The site on hypoxanthine phosphoribosyltransferase from Actinomycetes poses a mixed chemical problem. Charged side chains and exposed loop backbone lie beside greasy patches, so a binder must bury hydrophobic surface without leaving polar groups short of partners.

The target sequence: MGTDSARGELARVLFTREQIRDRVRGLGAEITRDYRGRDLVVIGVLKGAAAFTVDLARAIDLPLAMDWAAVSTYGRGSTAGEPRLLKDVGEDLTGRDVLVVEDILDTGTTLAWLLARFREQSPASLHCCVLLRKPHAVAKPVEPRYVGFDITEHWVAGYGIDYAERHRNIEDIHEVRLPAAAPATSA

The starting minibinder, 63 residues long: QDADKFTTVSELKDDLDKAYKANGDIDGAIKSAAEYAWNSLDMENPEQIKAFEDVLNSFAARR

Predicted complex (target, then binder):
Amino acid sequence: MGTDSARGELARVLFTREQIRDRVRGLGAEITRDYRGRDLVVIGVLKGAAAFTVDLARAIDLPLAMDWAAVSTYGRGSTAGEPRLLKDVGEDLTGRDVLVVEDILDTGTTLAWLLARFREQSPASLHCCVLLRKPHAVAKPVEPRYVGFDITEHWVAGYGIDYAERHRNIEDIHEVRLPAAAPATSA
Amino acid sequence: QDADKFTTVSELKDDLDKAYKANGDIDGAIKSAAEYAWNSLDMENPEQIKAFEDVLNSFAARR
């Protein structure tokens, strides 16, 4: 199989652009139904969710406001600090129905931190939509209201999702082929 | 980084509007805007982020 060998580290396609489009349309229809008559604010988390958020917003058949947030996982003054807002929302969230859109839910720690900050503005409701939900053994501090796909793969790329800052521009979502990792359990 | 192109909001918006007019391809324009974010956007520059948000919001609003 040589179809993706030019990309090196990309393995099989998990979701084609067409499958993603169809799922995003389905999510849009669900959100349209659930938020009819509400004051919907959709907040995309930069930069991985940029394409997903725009595609999703276009699939929601309601008036809505758009905003964006960016969060650093880099801590202040150290490697292990709490997240920092690189860009906060400009919209006033008080009394509004807020939907935060993210590309991947892994542990949920960063997303939970962001939701807690938005909750301080006393929105009328606060939920999230994630394109991909990864498995993990640790308790999930975030329960997304909308999930695009549940995946079993730990490393994926494409459709805005990066591996080592590569492959965001690939239209499909691929599993990423890891280098032969040293077996940590055998040490 | 000058090789990453889009040094102002105006340049990015003009390029995307031109591409959209030429092709009618809103999906292509969204992809190009996202590629700008991924390759060139300075996440520590709030003015640049805001300008980019305005571009994304423009494409999201086109039905």
């Amino acid at each position: 199989m040589g179809t993706d060998s030019a990309r090196g580290e990309l393995a099989r396609v998990l979701f084609t652009r067409e499958q993603i489009r169809d799922r995003v349309r389905g999510l849009g229809a669900e959100i349209t139904r659930d938020y009819r008559g509400r004051d919907l604010v959709v907040i995309g988390v930069l930069k991985g969710a940029a394409a997903f958020t725009v595609d999703l917003a276009r699939a929601i058949d309601l008036p809505l406001a758009m905003d964006w947030a960016a969060v650093s996982t880099y801590g202040r003054g150290s490697t292990a600090g709490e997240p920092r807002l690189l860009k906060d929302v400009g919209e006033d969230l008080t009394g509004r129905d807020v939907l935060v859109v993210e590309d991947i839910l892994d542990t949920g720690t960063t997303l939970a931190w962001l939701l807690a900050r938005f909750r301080e503005q006393s929105p009328a409701s606060l939920h999230c939509c994630v394109l991909l939900r990864k498995p993990h053994a640790v308790a999930k501090p975030v329960e997304p209201r909308y999930v695009g796909f549940d995946i079993t793969e730990h490393w994926v790329a494409g459709y805005g999702i990066d591996y080592a800052e590569r492959h965001r521009n690939i239209e499909d979502i691929h599993e990423v082929r890891l280098p032969a990792a040293a077996p940590a359990t055998s040490a | 980084q000058d090789a990453d192109k889009f040094t102002t909001v105006s340049e990015l918006k003009d390029d995307l509007d031109k591409a959209y007019k030429a092709n009618g391809d809103i999906d292509g324009a969204i992809k190009s805007a996202a590629e700008y974010a991924w390759n060139s956007l300075d996440m520590e520059n709030p003015e640049q982020i805001k300008a980019f948000e305005d571009v994304l919001n423009s494409f999201a609003a086109r039905r």

Every structure and outcome here is a computed prediction, and none rests on a binding measurement. Each candidate mutates the best binder so far, called the reference, and is compared with it.

## Candidate 1: position 41

Problem: Is p.Leu41Glu predicted to be a gain-of-affinity mutation?

Solution: No, predicted affinity falls steeply, and the starting design remains the reference. Leu41, in the loop between binder helices 2 and 3, only grazes target Lys47. Glutamate might seem a natural partner for lysine, yet the variant finds no reliable placement. So slight a contact does not explain the loss.

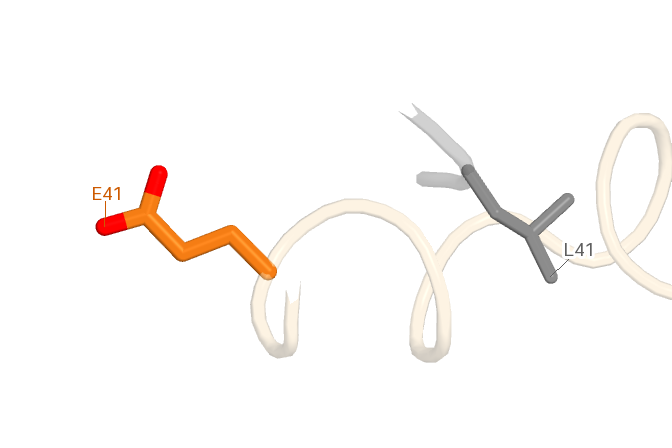
p.Leu41Glu on the reference pose, with the old side chain gray and the new one orange; target residues, blue in other close-ups, are too distant to appear. Throughout, dashed lines are the polar contacts of just the one model drawn; the text counts only contacts that most of the models share.

## Candidate 2: position 43

Problem: A quick check on p.Met43Trp: gain, loss or wash?

Solution: A predicted loss, so methionine stays. In the same binder loop, Met43 rests against target Leu46 and Lys47. With tryptophan, the binding geometry becomes uncertain. A rigid ring may fit poorly where a flexible chain can adapt.

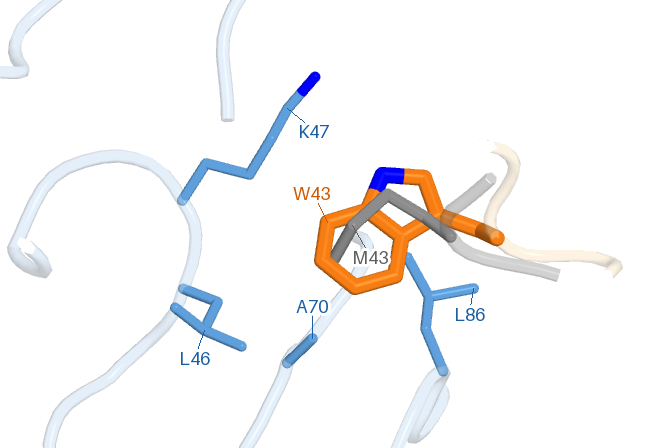
p.Met43Trp beside target Leu46, Lys47 and Leu86.

## Candidate 3: positions 38 and 50

Problem: Would you expect p.Trp38Asp with p.Lys50Gln to destabilise the complex?

Solution: No, the complex is likely stabilised, and this becomes the reference. On binder helix 2, Trp38 lay against target Lys47, Ala51, Gly160, Arg168 and Asn169, hydrogen-bonding to the Lys47 backbone. Asp38 instead forms a salt bridge with target Arg168 and hydrogen bonds to the backbone of His167 and Arg168, despite the like charge of nearby Glu165. Binder Ala34 also gains contact with Arg168.

Position 50, on helix 3, makes no lasting target contact with either residue. The new polar bonds are thus a plausible cause, although neither mutation is tested alone.

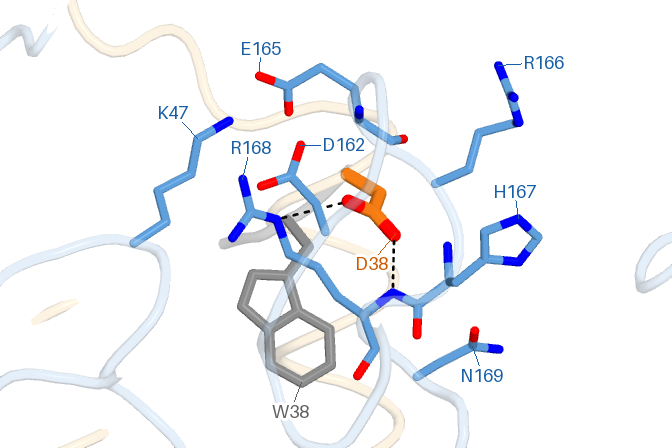
p.Trp38Asp beside target Lys47, Glu165, His167 and Arg168.

## Candidate 4: positions 26, 38 and 53

Problem: Is the p.Ile26Val, p.Asp38Lys, p.Glu53Phe variant predicted to bind less well than the reference?

Solution: Yes, far less well in the model, with no dependable pose; it is set aside. Valine shortens a helix 2 side chain that touches target Arg58. Lysine brings positive charge toward target Arg168, and phenylalanine removes helix 3's salt bridge to target Lys87. Any of these could contribute.

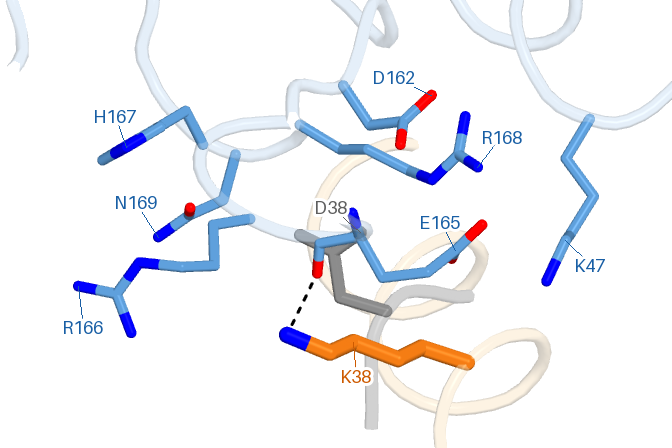
p.Asp38Lys near target Glu165, Arg166 and Arg168.

## Candidate 5: position 30

Problem: Does p.Ile30Val raise predicted affinity?

Solution: No, predicted affinity drops, and isoleucine stays. From helix 2, Ile30 reaches target Ala51 and Val54, whereas valine reaches only Ala51. Binder Lys31 gains a salt bridge to target Glu171 and binder Ala60 meets Val54, but these apparently fail to repay the missing methyl group.

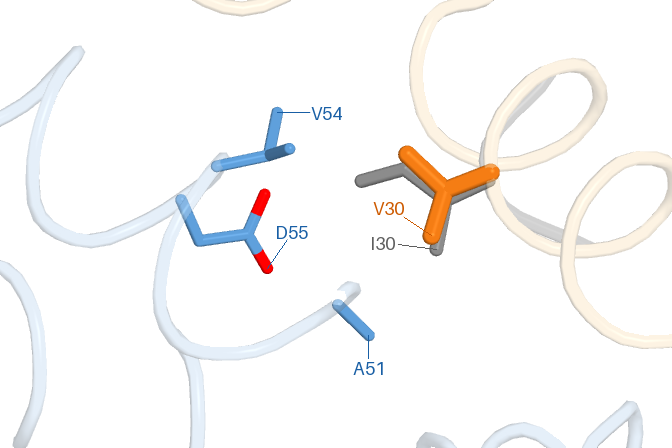
p.Ile30Val facing target Ala51, Val54 and Asp55.

## Candidate 6: positions 27 and 53

Problem: Gain, loss or wash for p.Asp27Glu with p.Glu53Arg?

Solution: A large predicted loss, without a settled pose, so the reference stands. Asp27 on helix 2 pairs with target Arg17 and Arg21; glutamate keeps that charge but extends its reach. Arg53 reverses the charge facing target Lys87. That repulsion is a reasonable suspect, but the two effects cannot be separated.

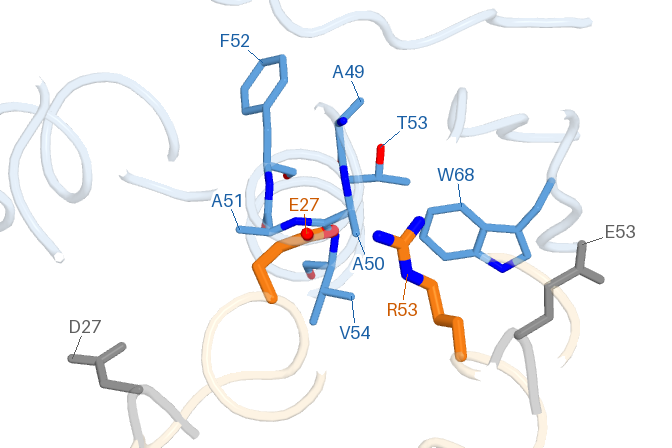
p.Glu53Arg and p.Asp27Glu on the reference pose, with target Ala50, Val54 and Trp68.

## Candidate 7: positions 37, 38 and 51

Problem: Would you expect p.Ala37Asp, p.Asp38Trp and p.Ala51Val together to destabilise the complex?

Solution: Yes, it is likely destabilised, and none is kept. On helix 2, Asp37 loses alanine's backbone hydrogen bond to target Lys47 and merely brushes Asn169. Trp38 bonds to Lys47 through the backbone but gives up aspartate's bonds to target His167 and Arg168. Binder position 51, on helix 3, remains without a steady contact. The binder shifts, and its Ile26, Asp27 and Ile30 all lose contacts, suggesting that the damage spreads along the helix.

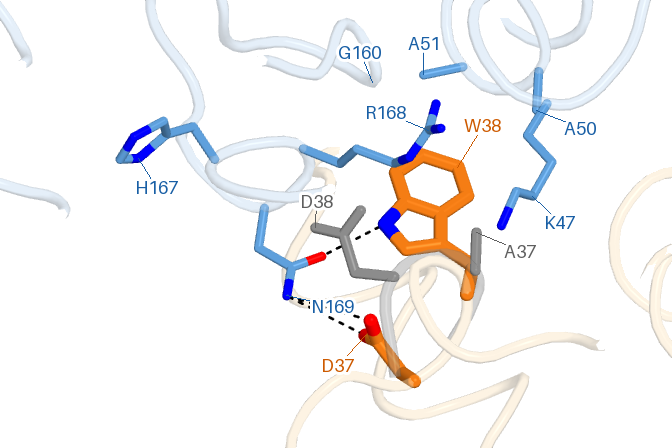
p.Asp38Trp and p.Ala37Asp near target Lys47, Gly160 and Arg168.

## Candidate 8: position 59

Problem: Is p.Phe59Ser predicted to bind less well than the reference?

Solution: Yes, the model has it binding much less well, so phenylalanine stays. Both residues, late in helix 3, make a backbone hydrogen bond to target Arg58, so the contacts do not explain the result. The ring may support the binder's own fold.

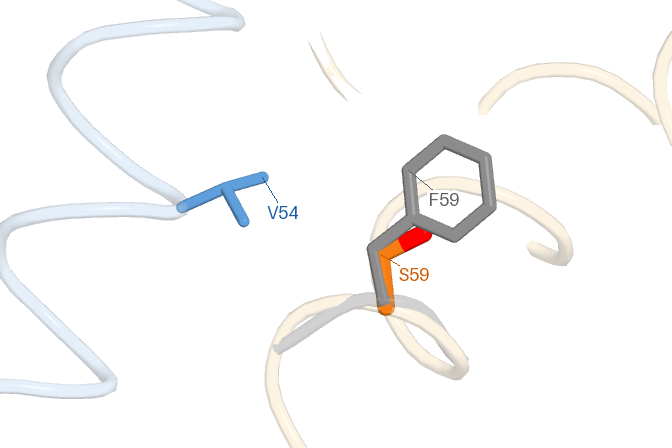
p.Phe59Ser beside target Val54.

## Candidate 9: positions 26, 41 and 43

Problem: Do p.Ile26Val, p.Leu41His and p.Met43Arg add up to a predicted gain of affinity?

Solution: No, predicted affinity falls sharply, no clear pose emerges, and all are dropped. In the reference, Ile26 touches target Arg58, while loop residues Leu41 and Met43 lean on target Lys47. Polar or positive replacements may suit that lysine's hydrocarbon stem poorly, though the individual effects are unknown.

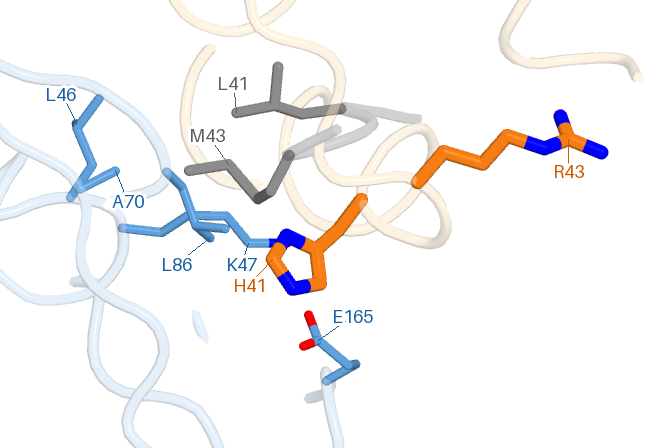
p.Met43Arg and p.Leu41His on the reference pose, near target Leu46, Lys47 and Leu86.

## Candidate 10: positions 38 and 62

Problem: Is p.Asp38Tyr with p.Arg62Lys a gain, a loss or a wash?

Solution: A heavy predicted loss, leaving the reference unchanged. Tyr38 lies against target Lys47, Gly160, Arg168 and Asn169 without aspartate's polar bonds, and binder Glu35 loses its hydrogen bond to Asn169. In the binder's tail, Lys62 loses arginine's backbone hydrogen bond to target Arg58. Both changes may loosen the grip.

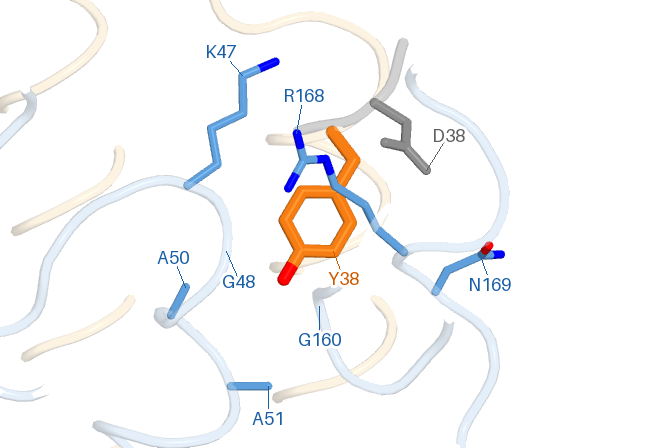
p.Asp38Tyr among target Lys47, Gly160, Arg168 and Asn169.

## Candidate 11: positions 37, 38 and 59

Problem: Would you expect p.Ala37Trp, p.Asp38Gln and p.Phe59Asp to destabilise the complex?

Solution: Yes, it is likely destabilised severely, with no trustworthy pose, and the set is discarded. Tryptophan adds bulk where Ala37 approaches target Lys47, glutamine removes the charge paired with target Arg168, and aspartate replaces the ring at binder position 59. Losing that ring was costly in candidate 8, so this result says little about glutamine.

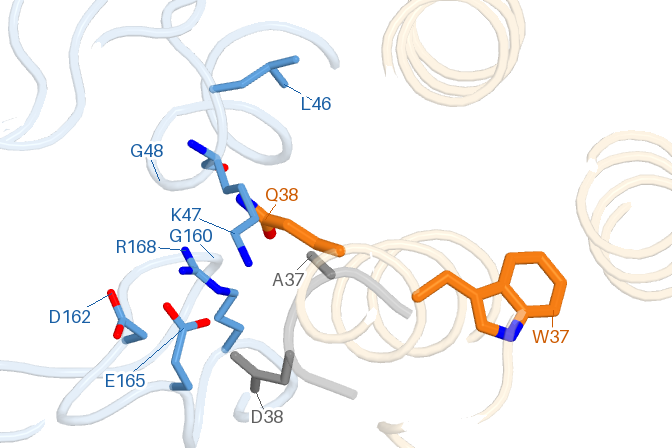
p.Asp38Gln and p.Ala37Trp on the reference pose, near target Lys47, Glu165 and Arg168.

## Candidate 12: positions 35 and 38

Problem: Is the p.Glu35Ala, p.Asp38Trp variant predicted to bind less well than the reference?

Solution: Yes, far less well by prediction, so neither is kept. Alanine on helix 2 cannot make Glu35's hydrogen bond to target Asn169. Trp38 again turns toward target Lys47 and Gly160, abandoning the bonds to His167 and Arg168. Together they probably leave this target loop poorly held.

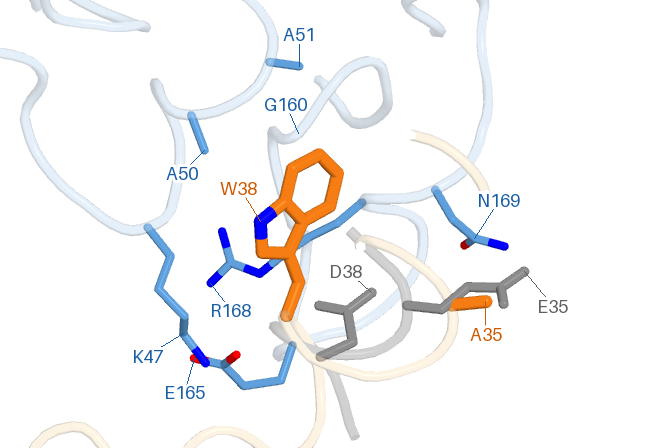
p.Asp38Trp and p.Glu35Ala near target Lys47, Arg168 and Asn169.

## Candidate 13: positions 38, 52 and 60

Problem: Do p.Asp38Lys, p.Phe52Leu and p.Ala60Leu improve predicted affinity?

Solution: No, predicted affinity drops greatly and the placement is unresolved; the reference holds. Lys38 again threatens to repel target Arg168. On helix 3, Leu52 removes a ring that touches target Leu46, while Leu60 adds bulk against target Met66. Charge and fit could both matter.

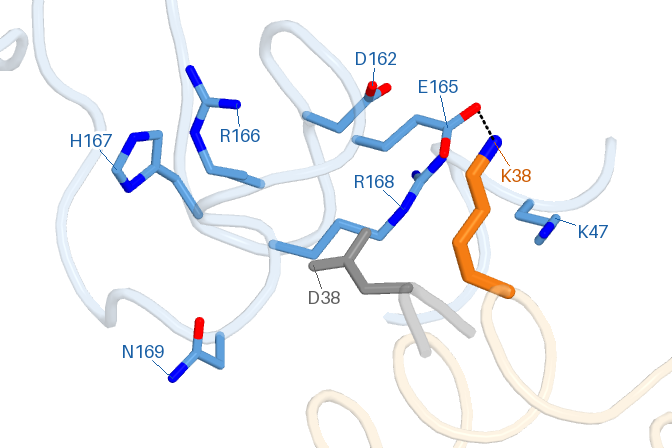
p.Asp38Lys beside target Glu165, His167 and Arg168.

## Candidate 14: positions 56 and 60

Problem: A quick check on p.Leu56Val with p.Ala60Asp: gain, loss or wash?

Solution: A large predicted loss with no convincing pose, so both are dropped. Helix 3 sets Leu56 against target Ala50, Val54 and Trp68, and Ala60 against Met66. Valine has less reach and favours helices less, while aspartate brings charge to a greasy patch. Either could disrupt the packing.

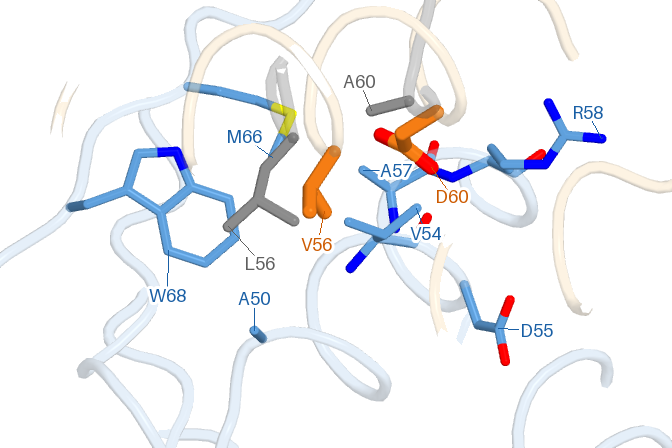
p.Ala60Asp and p.Leu56Val on the reference pose, facing target Val54, Met66 and Trp68.

## Candidate 15: positions 26, 35 and 38

Problem: Would you expect p.Ile26Thr, p.Glu35Asp and p.Asp38Gln to destabilise the complex?

Solution: No, it is likely stabilised, and all three enter the new reference. Gln38 gives up the salt bridge but keeps the hydrogen bonds to the backbone of target His167 and Arg168, with no charge to repel Glu165. Asp35 preserves the hydrogen bond to target Asn169. Thr26 only skims target Arg17, Asp55 and Arg58, while binder Ile30 gains contact with Asp55 and Tyr159.

No single mutation can claim the gain, but the salt bridge at position 38 appears dispensable.

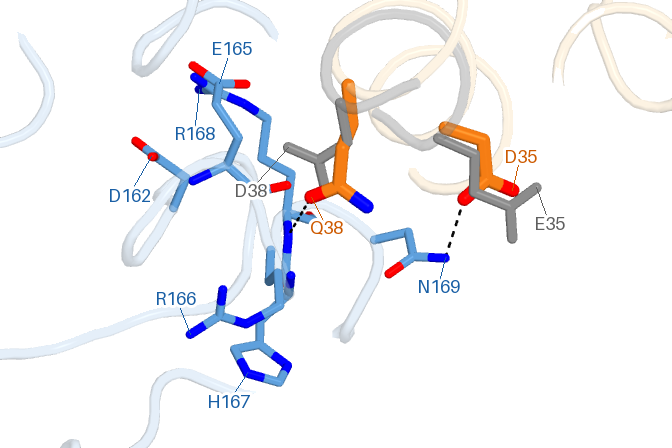
p.Asp38Gln and p.Glu35Asp beside target Glu165, His167, Arg168 and Asn169.

## Candidate 16: position 53

Problem: Is p.Glu53Trp predicted to bind less well than the reference?

Solution: Yes, much less well in the model, which cannot place it reliably; glutamate stays. Glu53 fits against target Trp68 and forms a salt bridge with Lys87, despite nearby Asp67. Tryptophan, like the earlier phenylalanine and arginine, removes the negative charge and adds bulk. Either could explain the pattern.

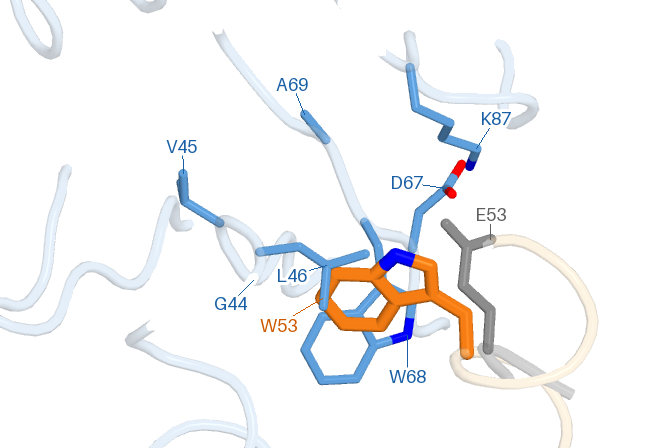
p.Glu53Trp on the reference pose, near target Asp67, Trp68 and Lys87.

## Candidate 17: position 27

Problem: Is p.Asp27Thr predicted to be a gain-of-affinity mutation?

Solution: Yes, predicted affinity improves, making this the reference. Threonine replaces aspartate's salt bridges to target Arg17 and Arg21 with hydrogen bonds, and also touches Glu171. Binder Asp25 now pairs with Arg21, and Thr26 hydrogen-bonds to target Arg17 and Asp55. This wider network probably outweighs the lost charge pairs.

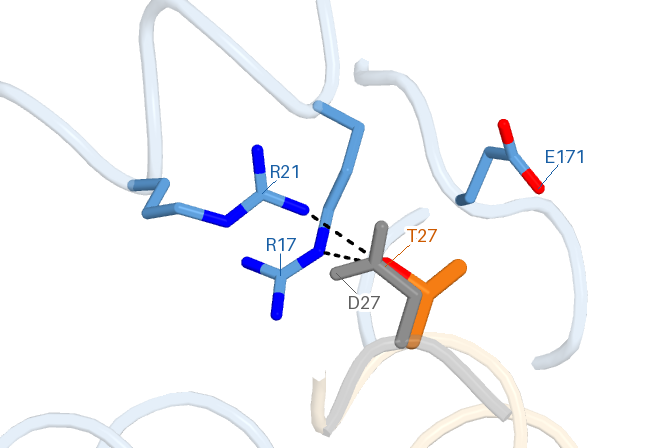
p.Asp27Thr with target Arg17, Arg21 and Glu171.

## Candidate 18: position 34

Problem: Gain, loss or wash for p.Ala34Val?

Solution: A large predicted loss, so alanine stays. Ala34 on helix 2 nestles against target Arg168 and Asn169. Valine also reaches Gly160, but binder Asp25, Thr26 and Thr27 lose their respective contacts with target Arg21, Arg17 and Glu171. The branched side chain may wedge the helix out of position.

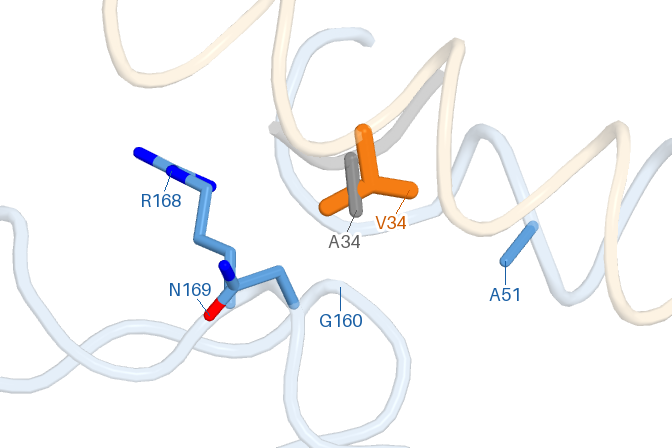
p.Ala34Val near target Gly160, Arg168 and Asn169.

## What this target wants

The best design is candidate 17, which carries p.Ile26Thr, p.Asp27Thr, p.Glu35Asp, p.Trp38Gln and p.Lys50Gln. It is predicted to bind far better than the starting design, with a confidently modelled interface.

Its sequence: QDADKFTTVSELKDDLDKAYKANGDTTGAIKSAADYAQNSLDMENPEQIQAFEDVLNSFAARR

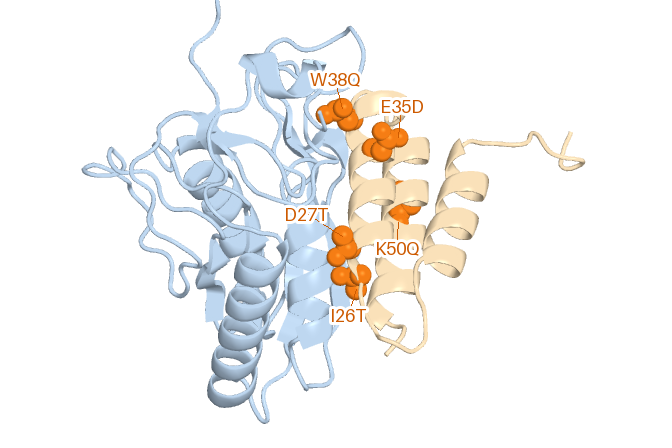
The final complex, with the target pale blue, the binder pale orange and side chains that differ from the start as orange spheres.

In and just before binder helix 2, the predictions favour well-placed polar groups. Asp25, Thr26 and Thr27 serve target Arg17, Arg21 and Asp55, while Lys31 pairs with target Glu171 and Asp35 bonds to Asn169. Position 38 does best with glutamine or aspartate, which can bond to the target backbone around His167 and Arg168. Between these polar sites, the predictions favour isoleucine's reach at 30 and alanine's small size at 34.

In the loop and helix 3, they favour Leu41, a flexible Met43 against target Lys47, and Glu53 opposite target Lys87. Binder Phe52, Leu56, Phe59 and Ala60 supply hydrophobic packing across target Leu46, Val54, Met66 and Trp68, and the tail holds target Arg58.

The predictions argue against bulk at binder positions 34, 43 and 53, shorter side chains at 30 and 59, and glutamate at 41. Aromatics or lysine at 38 and charge at 60 also look unfavourable, though that evidence comes only from combined mutations.